# Side-chain swaps in a minibinder against a DUF6221 family protein

The target was a DUF6221 family protein from Streptosporangiaceae.

Target sequence: MDDLVALLLSGLAKDEKKARAAESGDDSEHVLQHSPARVLRDVEAKRRIVTEYVEALRVQTGFRETDSEESRREALELVCRALVTPYIDEIASPGA

Starting binder sequence: SIEPLRALQYVILQRRSESLFPTYESLAYQLSEEELERVIRELSYYDDEISRAMRRIAEEVLEEKREARRAHN

All structures and effects on binding described here were predicted by computation, and none was measured.

## Trial 1: Ala7 to Phe and Arg15 to Glu

These swaps ranked lower than the starting design, which remained the parent, the best design so far. In the binder's first helix, Ala7 had rested against target Ala75 and Leu78, while Arg15 formed a salt bridge with target Glu52. The variant could not be placed reliably. Crowding by the ring or repulsion between glutamates may have contributed.

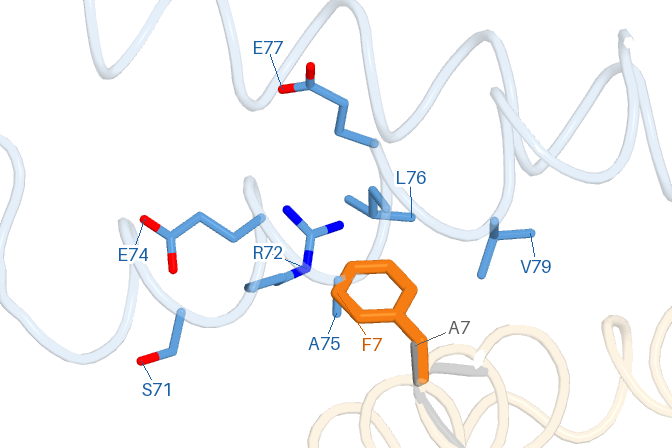
Ala7 to Phe overlaid on the parent's pose near target Ala75, Leu76 and Val79, with the old side chain gray, the new one orange and target residues blue. The close-ups each come from a single predicted structure, whose polar contacts are dashed; the description keeps to bonds found in a majority of the models.

## Trial 2: Ser17 to Asp

Asp17 ranked higher and was carried forward. In the loop between the binder's first two helices, Ser17 had made no lasting contact with the target. The aspartate lay near target Glu52, a pairing of like charges that did not explain the gain.

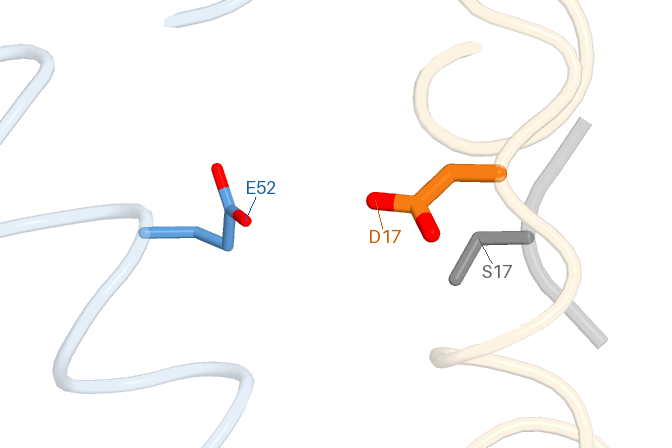
Ser17 to Asp, with target Glu52.

## Trial 3: Ser19 to Tyr and Thr23 to Val

The design with Tyr19 and Val23 ranked higher and became the parent. In the binder's second helix, Ser19 had hydrogen-bonded to target Arg48; tyrosine lay against that arginine and bonded to target Glu52 instead. Val23 gave up threonine's hydrogen bond to the backbone of target Ala45, but kept the packing on Ala45 and Ile49 and added Lys46 and Leu83. Broader nonpolar contact plausibly helped, though neither swap was tested alone.

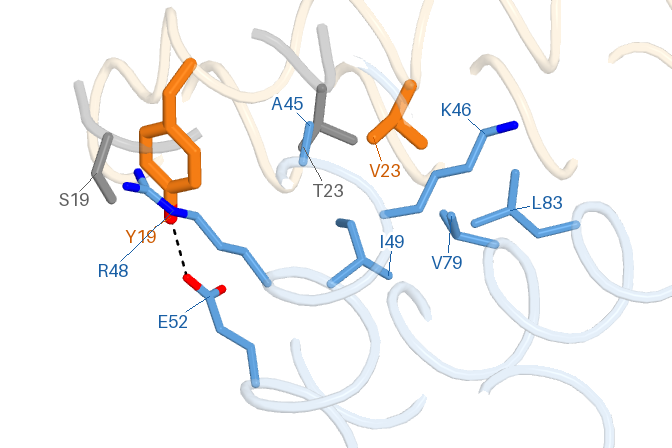
Thr23 to Val and Ser19 to Tyr, with target Ala45, Lys46, Arg48, Ile49, Glu52 and Leu83.

## Trial 4: Val11 to Ile and Gln14 to Met

Together, Ile11 and Met14 ranked far lower. In the parent, binder Val11 packed against target Leu76, and Gln14 hydrogen-bonded to target Arg72. Neither replacement held a stable contact, and binder Leu8 lost target Val79 as neighboring contacts rearranged. Methionine lacks the amide oxygen that can accept a bond from arginine, which may have loosened the first helix.

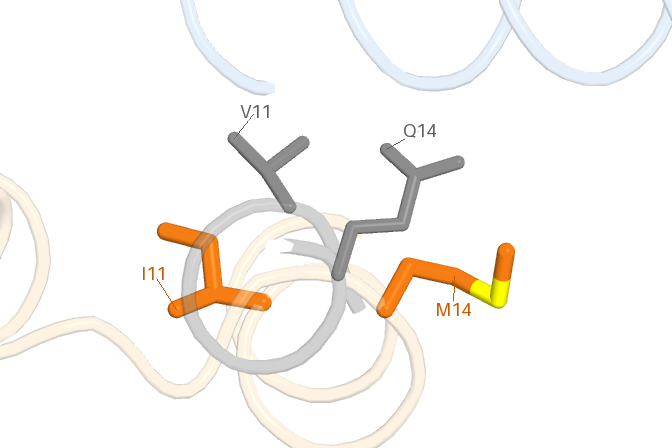
Val11 to Ile and Gln14 to Met, with the parent overlaid on the variant's pose.

## Trial 5: Val23 to Phe and Gln30 to Met

A far lower rank followed these second-helix swaps. Binder Val23 had sat among target Ala45, Lys46, Ile49 and Leu83, and Gln30 had hydrogen-bonded to the backbone of target Ala82. No dependable pose emerged. The ring may have been too large for the valine's site, and methionine could not replace the amide's bond.

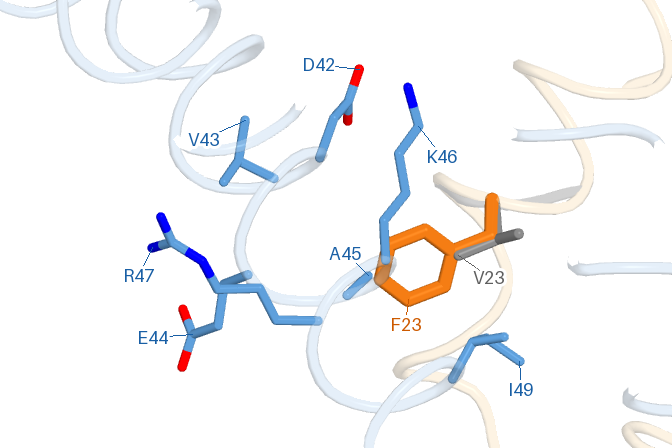
Val23 to Phe overlaid on the parent's pose, near target Asp42, Ala45, Lys46 and Ile49.

## Trial 6: Val11 to Gln and Val23 to Phe

Paired with Gln11, Phe23 also ranked far lower than the parent. The binder's placement was again uncertain. Glutamine put a polar group where Val11 had met target Leu76, a poor chemical match. The repeated result was consistent with crowding at binder position 23, but did not isolate it.

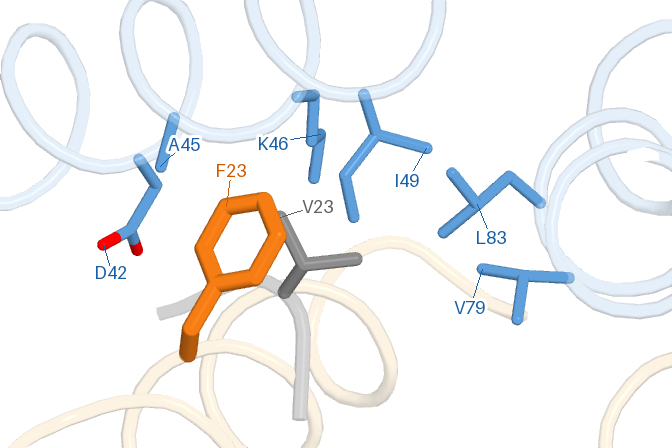
Val23 to Phe, with target Ala45, Lys46, Ile49 and Leu83.

## Trial 7: Tyr10 to Trp and Arg15 to Ile

The variant carrying Trp10 and Ile15 ranked far lower. Binder Tyr10 had touched target Ser71, and tryptophan extended this to Arg72 and Ala75. Binder Arg15 had been near target Arg72, whereas isoleucine made no consistent contact. Binder Asp17 also gained a salt bridge with target Arg48. These apparently favorable changes left the drop unexplained.

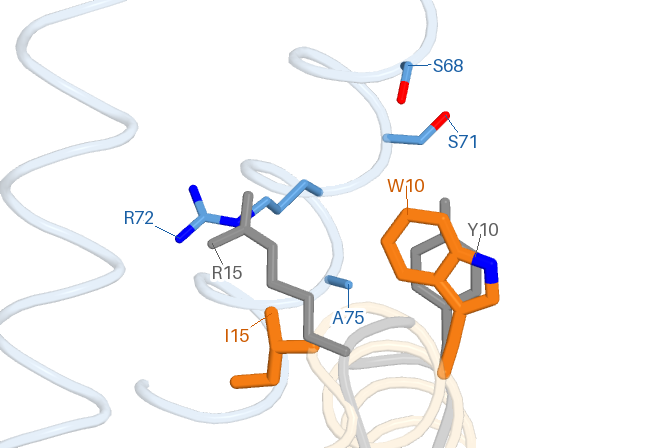
Tyr10 to Trp and Arg15 to Ile, with target Ser68, Ser71, Arg72 and Ala75.

## Trial 8: Val11 to Ile and Glu25 to Leu

Ile11 with Leu25 ranked far lower, so the parent was retained. Binder Glu25 had formed a salt bridge with target Arg38, which the uncharged leucine only grazed. The binder shifted: Ile11 did not keep valine's contact with target Leu76, and Ala7 and Leu8 left target Ala75 and Val79. Losing the charge pair may have allowed that movement.

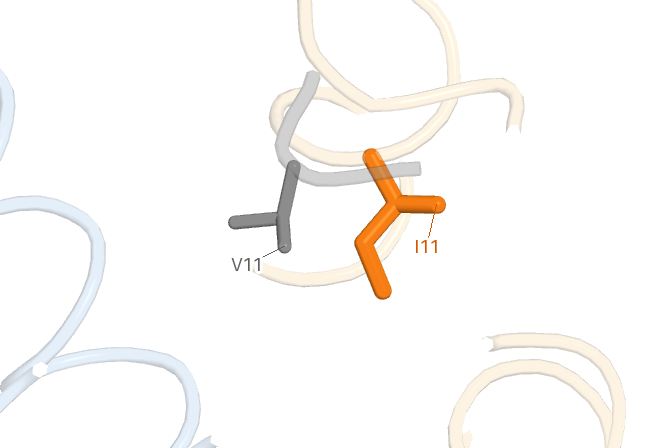
Val11 to Ile, with the parent overlaid on the variant's pose.

## Trial 9: Ala7 to Asp and Glu25 to Arg

Introducing these charges left the design ranked far lower. No trustworthy pose was obtained. Asp7 brought a carboxylate to the binder position facing nonpolar target Ala75 and Leu78, while Arg25 replaced the acidic partner of target Arg38 with a like charge. Either mismatch could have been responsible.

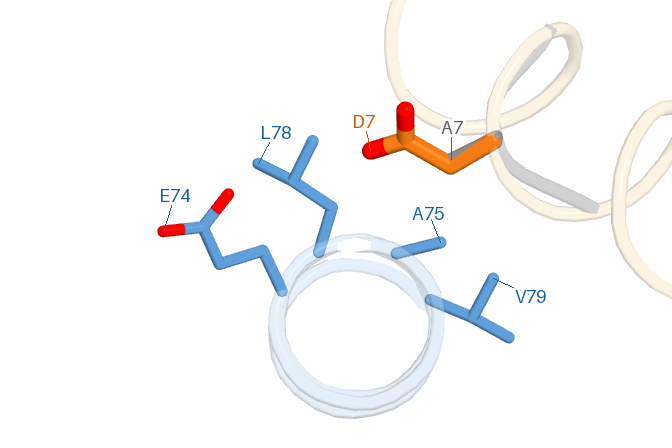
Ala7 to Asp overlaid on the parent's pose, with target Glu74, Ala75, Leu78 and Val79.

## Trial 10: Val11 to Ile and Tyr19 to Gln

Combining Ile11 with Gln19 ranked higher, and both swaps entered the parent. Binder Ile11 kept target Leu76 and also reached Ala75. Gln19 gave up tyrosine's bond to target Glu52, but both packed against and hydrogen-bonded to target Arg48. That arginine also gained a salt bridge from binder Asp17 and packing from binder Leu20.

Ile11 had appeared in two far lower-ranked variants, so its effect probably depended on the accompanying swap. Here, fuller engagement of Arg48 was a plausible source of the gain.

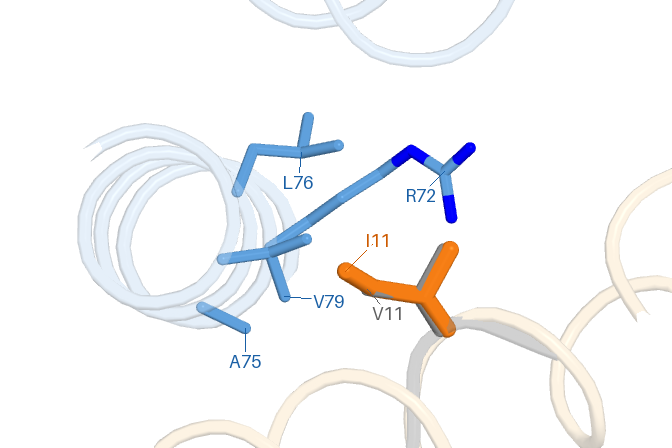
Val11 to Ile, with target Arg72, Ala75, Leu76 and Val79.

## Trial 11: Ala7 to Ile and Gln14 to Asp

Against the new parent, this pair ranked far lower. Binder Ile7 added target Val79 to alanine's contacts, but Leu8 lost that same residue and Ile11 lost target Ala75 and Leu76. Asp14 did not maintain glutamine's bond to target Arg72, despite its complementary charge. Extra bulk at position 7 may have propped the helix away, or aspartate may have been too short.

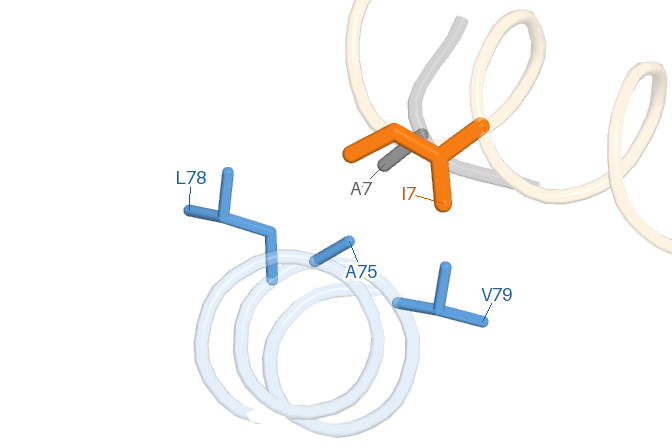
Ala7 to Ile, with target Ala75, Leu78 and Val79.

## Trial 12: Pro4 to Ala and Gln14 to Ser

The two smaller side chains ranked far lower. Near the start of the binder's first helix, Pro4 had packed against target Ala82; alanine merely brushed Leu78, Val79 and Ala82. Ser14 lost the hydrogen bond to target Arg72. Both swaps probably sacrificed useful reach, in unknown proportions.

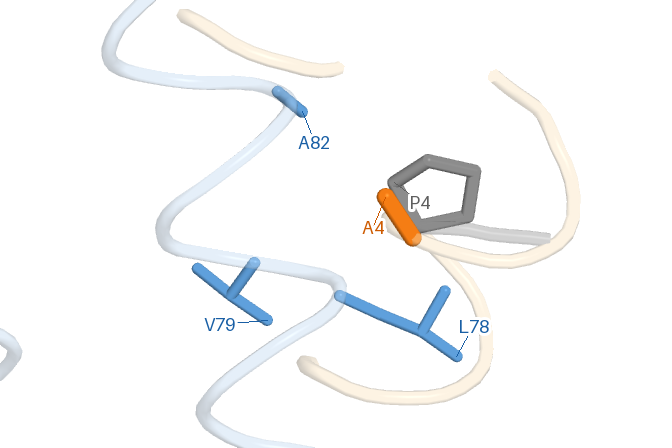
Pro4 to Ala, with target Leu78, Val79 and Ala82.

## Trial 13: Leu27 to Phe

Phe27 ranked about level with the parent and was not adopted. The ring kept leucine's contacts with target Ala82 and Leu83 and added Val79. Other contacts formed nearby, but binder Pro22 lost target Asp42 and Ala45, and binder Val23 lost Leu83. The gains and losses appeared to cancel.

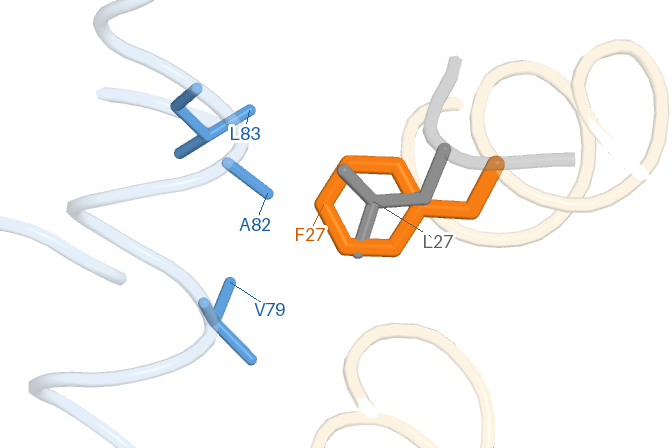
Leu27 to Phe, with target Val79, Ala82 and Leu83.

## Trial 14: Pro4 to Ser and Arg15 to Gln

With Ser4 and Gln15, the binder ranked far lower. Serine traded proline's packing on target Ala82 for a hydrogen bond to the backbone of target Leu78. Arg15 had lain against target Arg72, whereas glutamine bonded to both Arg72 and Glu52. Meanwhile, binder Gln14 lost its bond to Arg72, and Gln19 its packing on target Arg48. The new bonds apparently did not compensate.

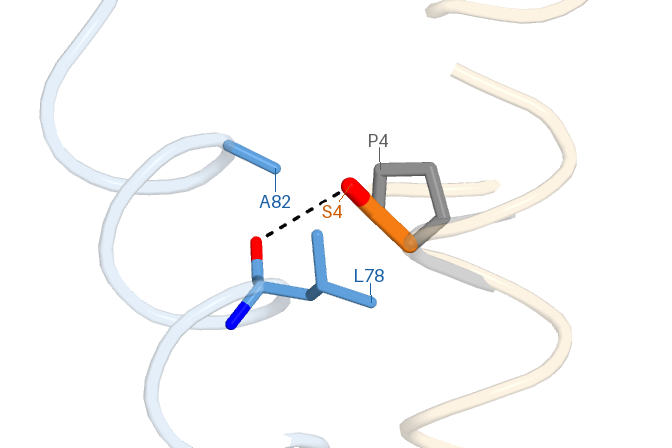
Pro4 to Ser, with target Leu78 and Ala82.

## Trial 15: Arg15 to Phe

On its own, Phe15 ranked far lower. It preserved packing on target Arg72 and removed the neighboring like charge, yet binder Gln14 again lost its bond to Arg72 and Gln19 its packing on target Arg48. This suggested that binder Arg15 supported the surrounding arrangement in a way that outweighed any repulsion.

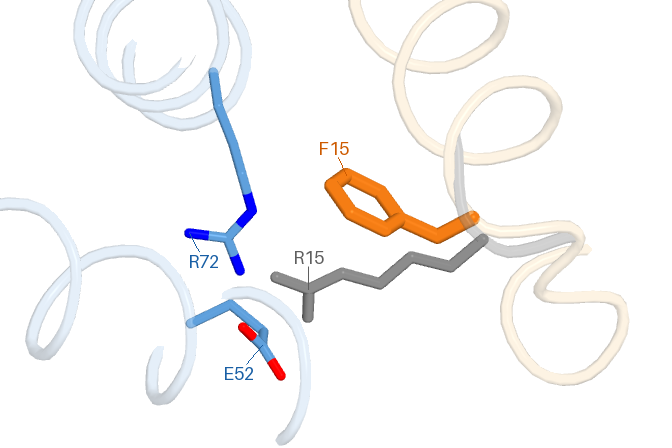
Arg15 to Phe, with target Glu52 and Arg72.

## Trial 16: Tyr10 to Trp and Ile11 to His

These first-helix swaps ranked far lower than the parent. Binder His11 left isoleucine's site on target Ala75 and Leu76 to pack against and hydrogen-bond with target Ser71 and the Arg72 backbone. Trp10 did not hold tyrosine's contact with Ser71. The binder moved, breaking the bond from its Gln14 to Arg72. A polar ring probably suited the nonpolar site poorly, though tryptophan may have contributed.

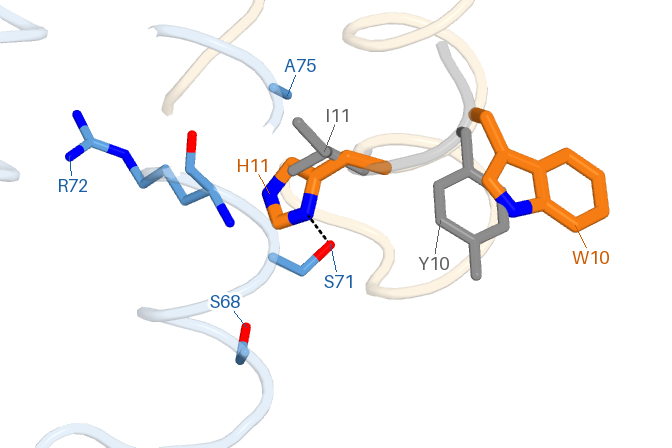
Ile11 to His and Tyr10 to Trp, with the parent overlaid on the variant's pose near target Ser68, Ser71, Arg72 and Ala75.

## Trial 17: Arg15 to Tyr and Glu25 to Gln

Tyr15 and Gln25 together ranked lower. Like phenylalanine, binder Tyr15 packed against target Arg72 while Gln14 lost its bond there and Gln19 lost its packing on target Arg48. Binder Gln25 reduced the salt bridge with target Arg38 to a neutral hydrogen bond. Either change could account for the decline, although the contacts did not explain why it was milder than with Phe15 alone.

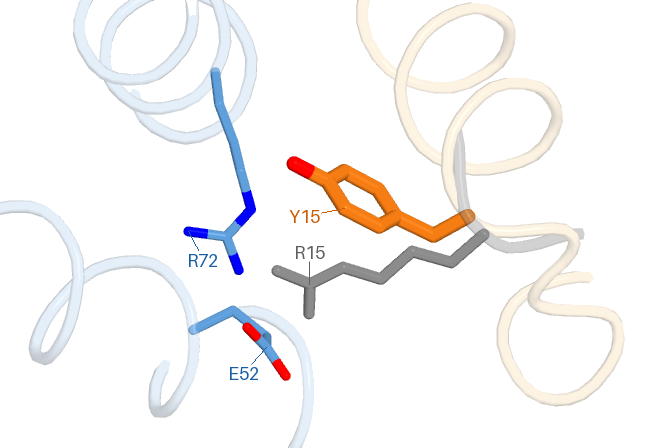
Arg15 to Tyr, with target Glu52 and Arg72.

## Trial 18: Leu20 to Glu and Glu25 to Asn

The rank was lower with Glu20 and Asn25. Binder Leu20 had packed against target Arg48 and Ile49. Glutamate kept Ile49 and formed a salt bridge with Arg48, but also approached the negative charge of target Glu52. The shorter, neutral Asn25 scarcely reached target Arg38. The new bridge seemingly failed to offset the lost one and the added repulsion.

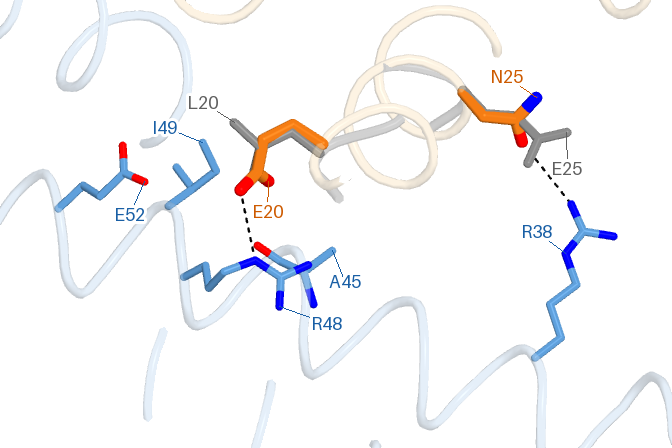
Leu20 to Glu and Glu25 to Asn, with target Arg38, Arg48, Ile49 and Glu52.

## Trial 19: Val23 to Ser

Ser23 alone ranked far lower. Where binder Val23 had nestled among target Ala45, Lys46, Ile49 and Leu83, the small polar side chain only skimmed Ala45, Lys46 and Ile49. Taken with the threonine and phenylalanine variants, this pointed to a site best filled by a compact, branched, nonpolar residue.

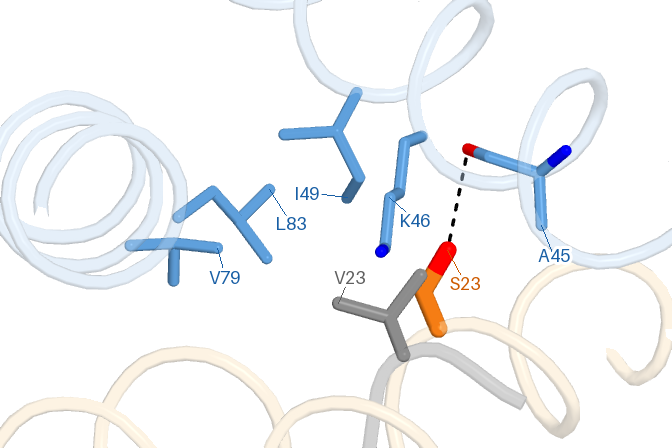
Val23 to Ser, with target Ala45, Lys46, Ile49, Val79 and Leu83.

## The resulting design

The best design was that of trial 10, carrying Val11 to Ile, Ser17 to Asp, Ser19 to Gln and Thr23 to Val. It ranked far higher than the starting binder, and its interface was predicted with confidence.

Final binder sequence: SIEPLRALQYIILQRRDEQLFPVYESLAYQLSEEELERVIRELSYYDDEISRAMRRIAEEVLEEKREARRAHN

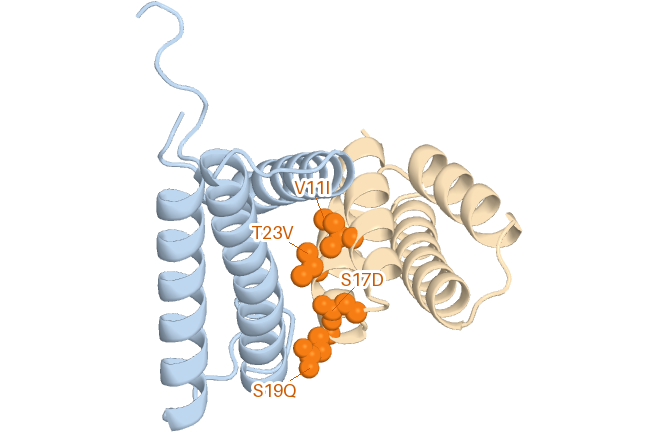
The whole final complex, with the target pale blue, the binder pale orange and side chains that differ from the start as orange spheres.

## What the predictions favored

The predictions favored closely fitted nonpolar side chains against the target's helices. Binder Pro4, Ala7, Leu8 and Ile11 covered target Ala75, Leu76, Leu78, Val79 and Ala82. Binder Leu20, Pro22, Val23 and Leu27 covered the surface around target Ala45, Ile49 and Leu83. Position 7 appeared to need a small residue and position 23 one of valine's size, while position 27 tolerated a ring without benefit.

Around this core, the favored binder met the target's arginines with acids and amides: Glu25 at Arg38, Asp17 and Gln19 at Arg48, and Gln14 at Arg72. Binder Gln30 bonded to the backbone of target Ala82, and Tyr10 rested on target Ser71. Binder Arg15 was preferred despite its charge, as every variant replacing it ranked lower.

The results argued against polar residues at binder positions 7, 11 and 23, extra bulk at 7, 10 and 23, and replacing Pro4, Gln14, Arg15 or Glu25. Most of this evidence came from paired swaps; only Arg15 to Phe and Val23 to Ser were shown to lower the rank by themselves. Added contacts often coincided with losses elsewhere, and the predictions favored swaps that kept both binder helices seated.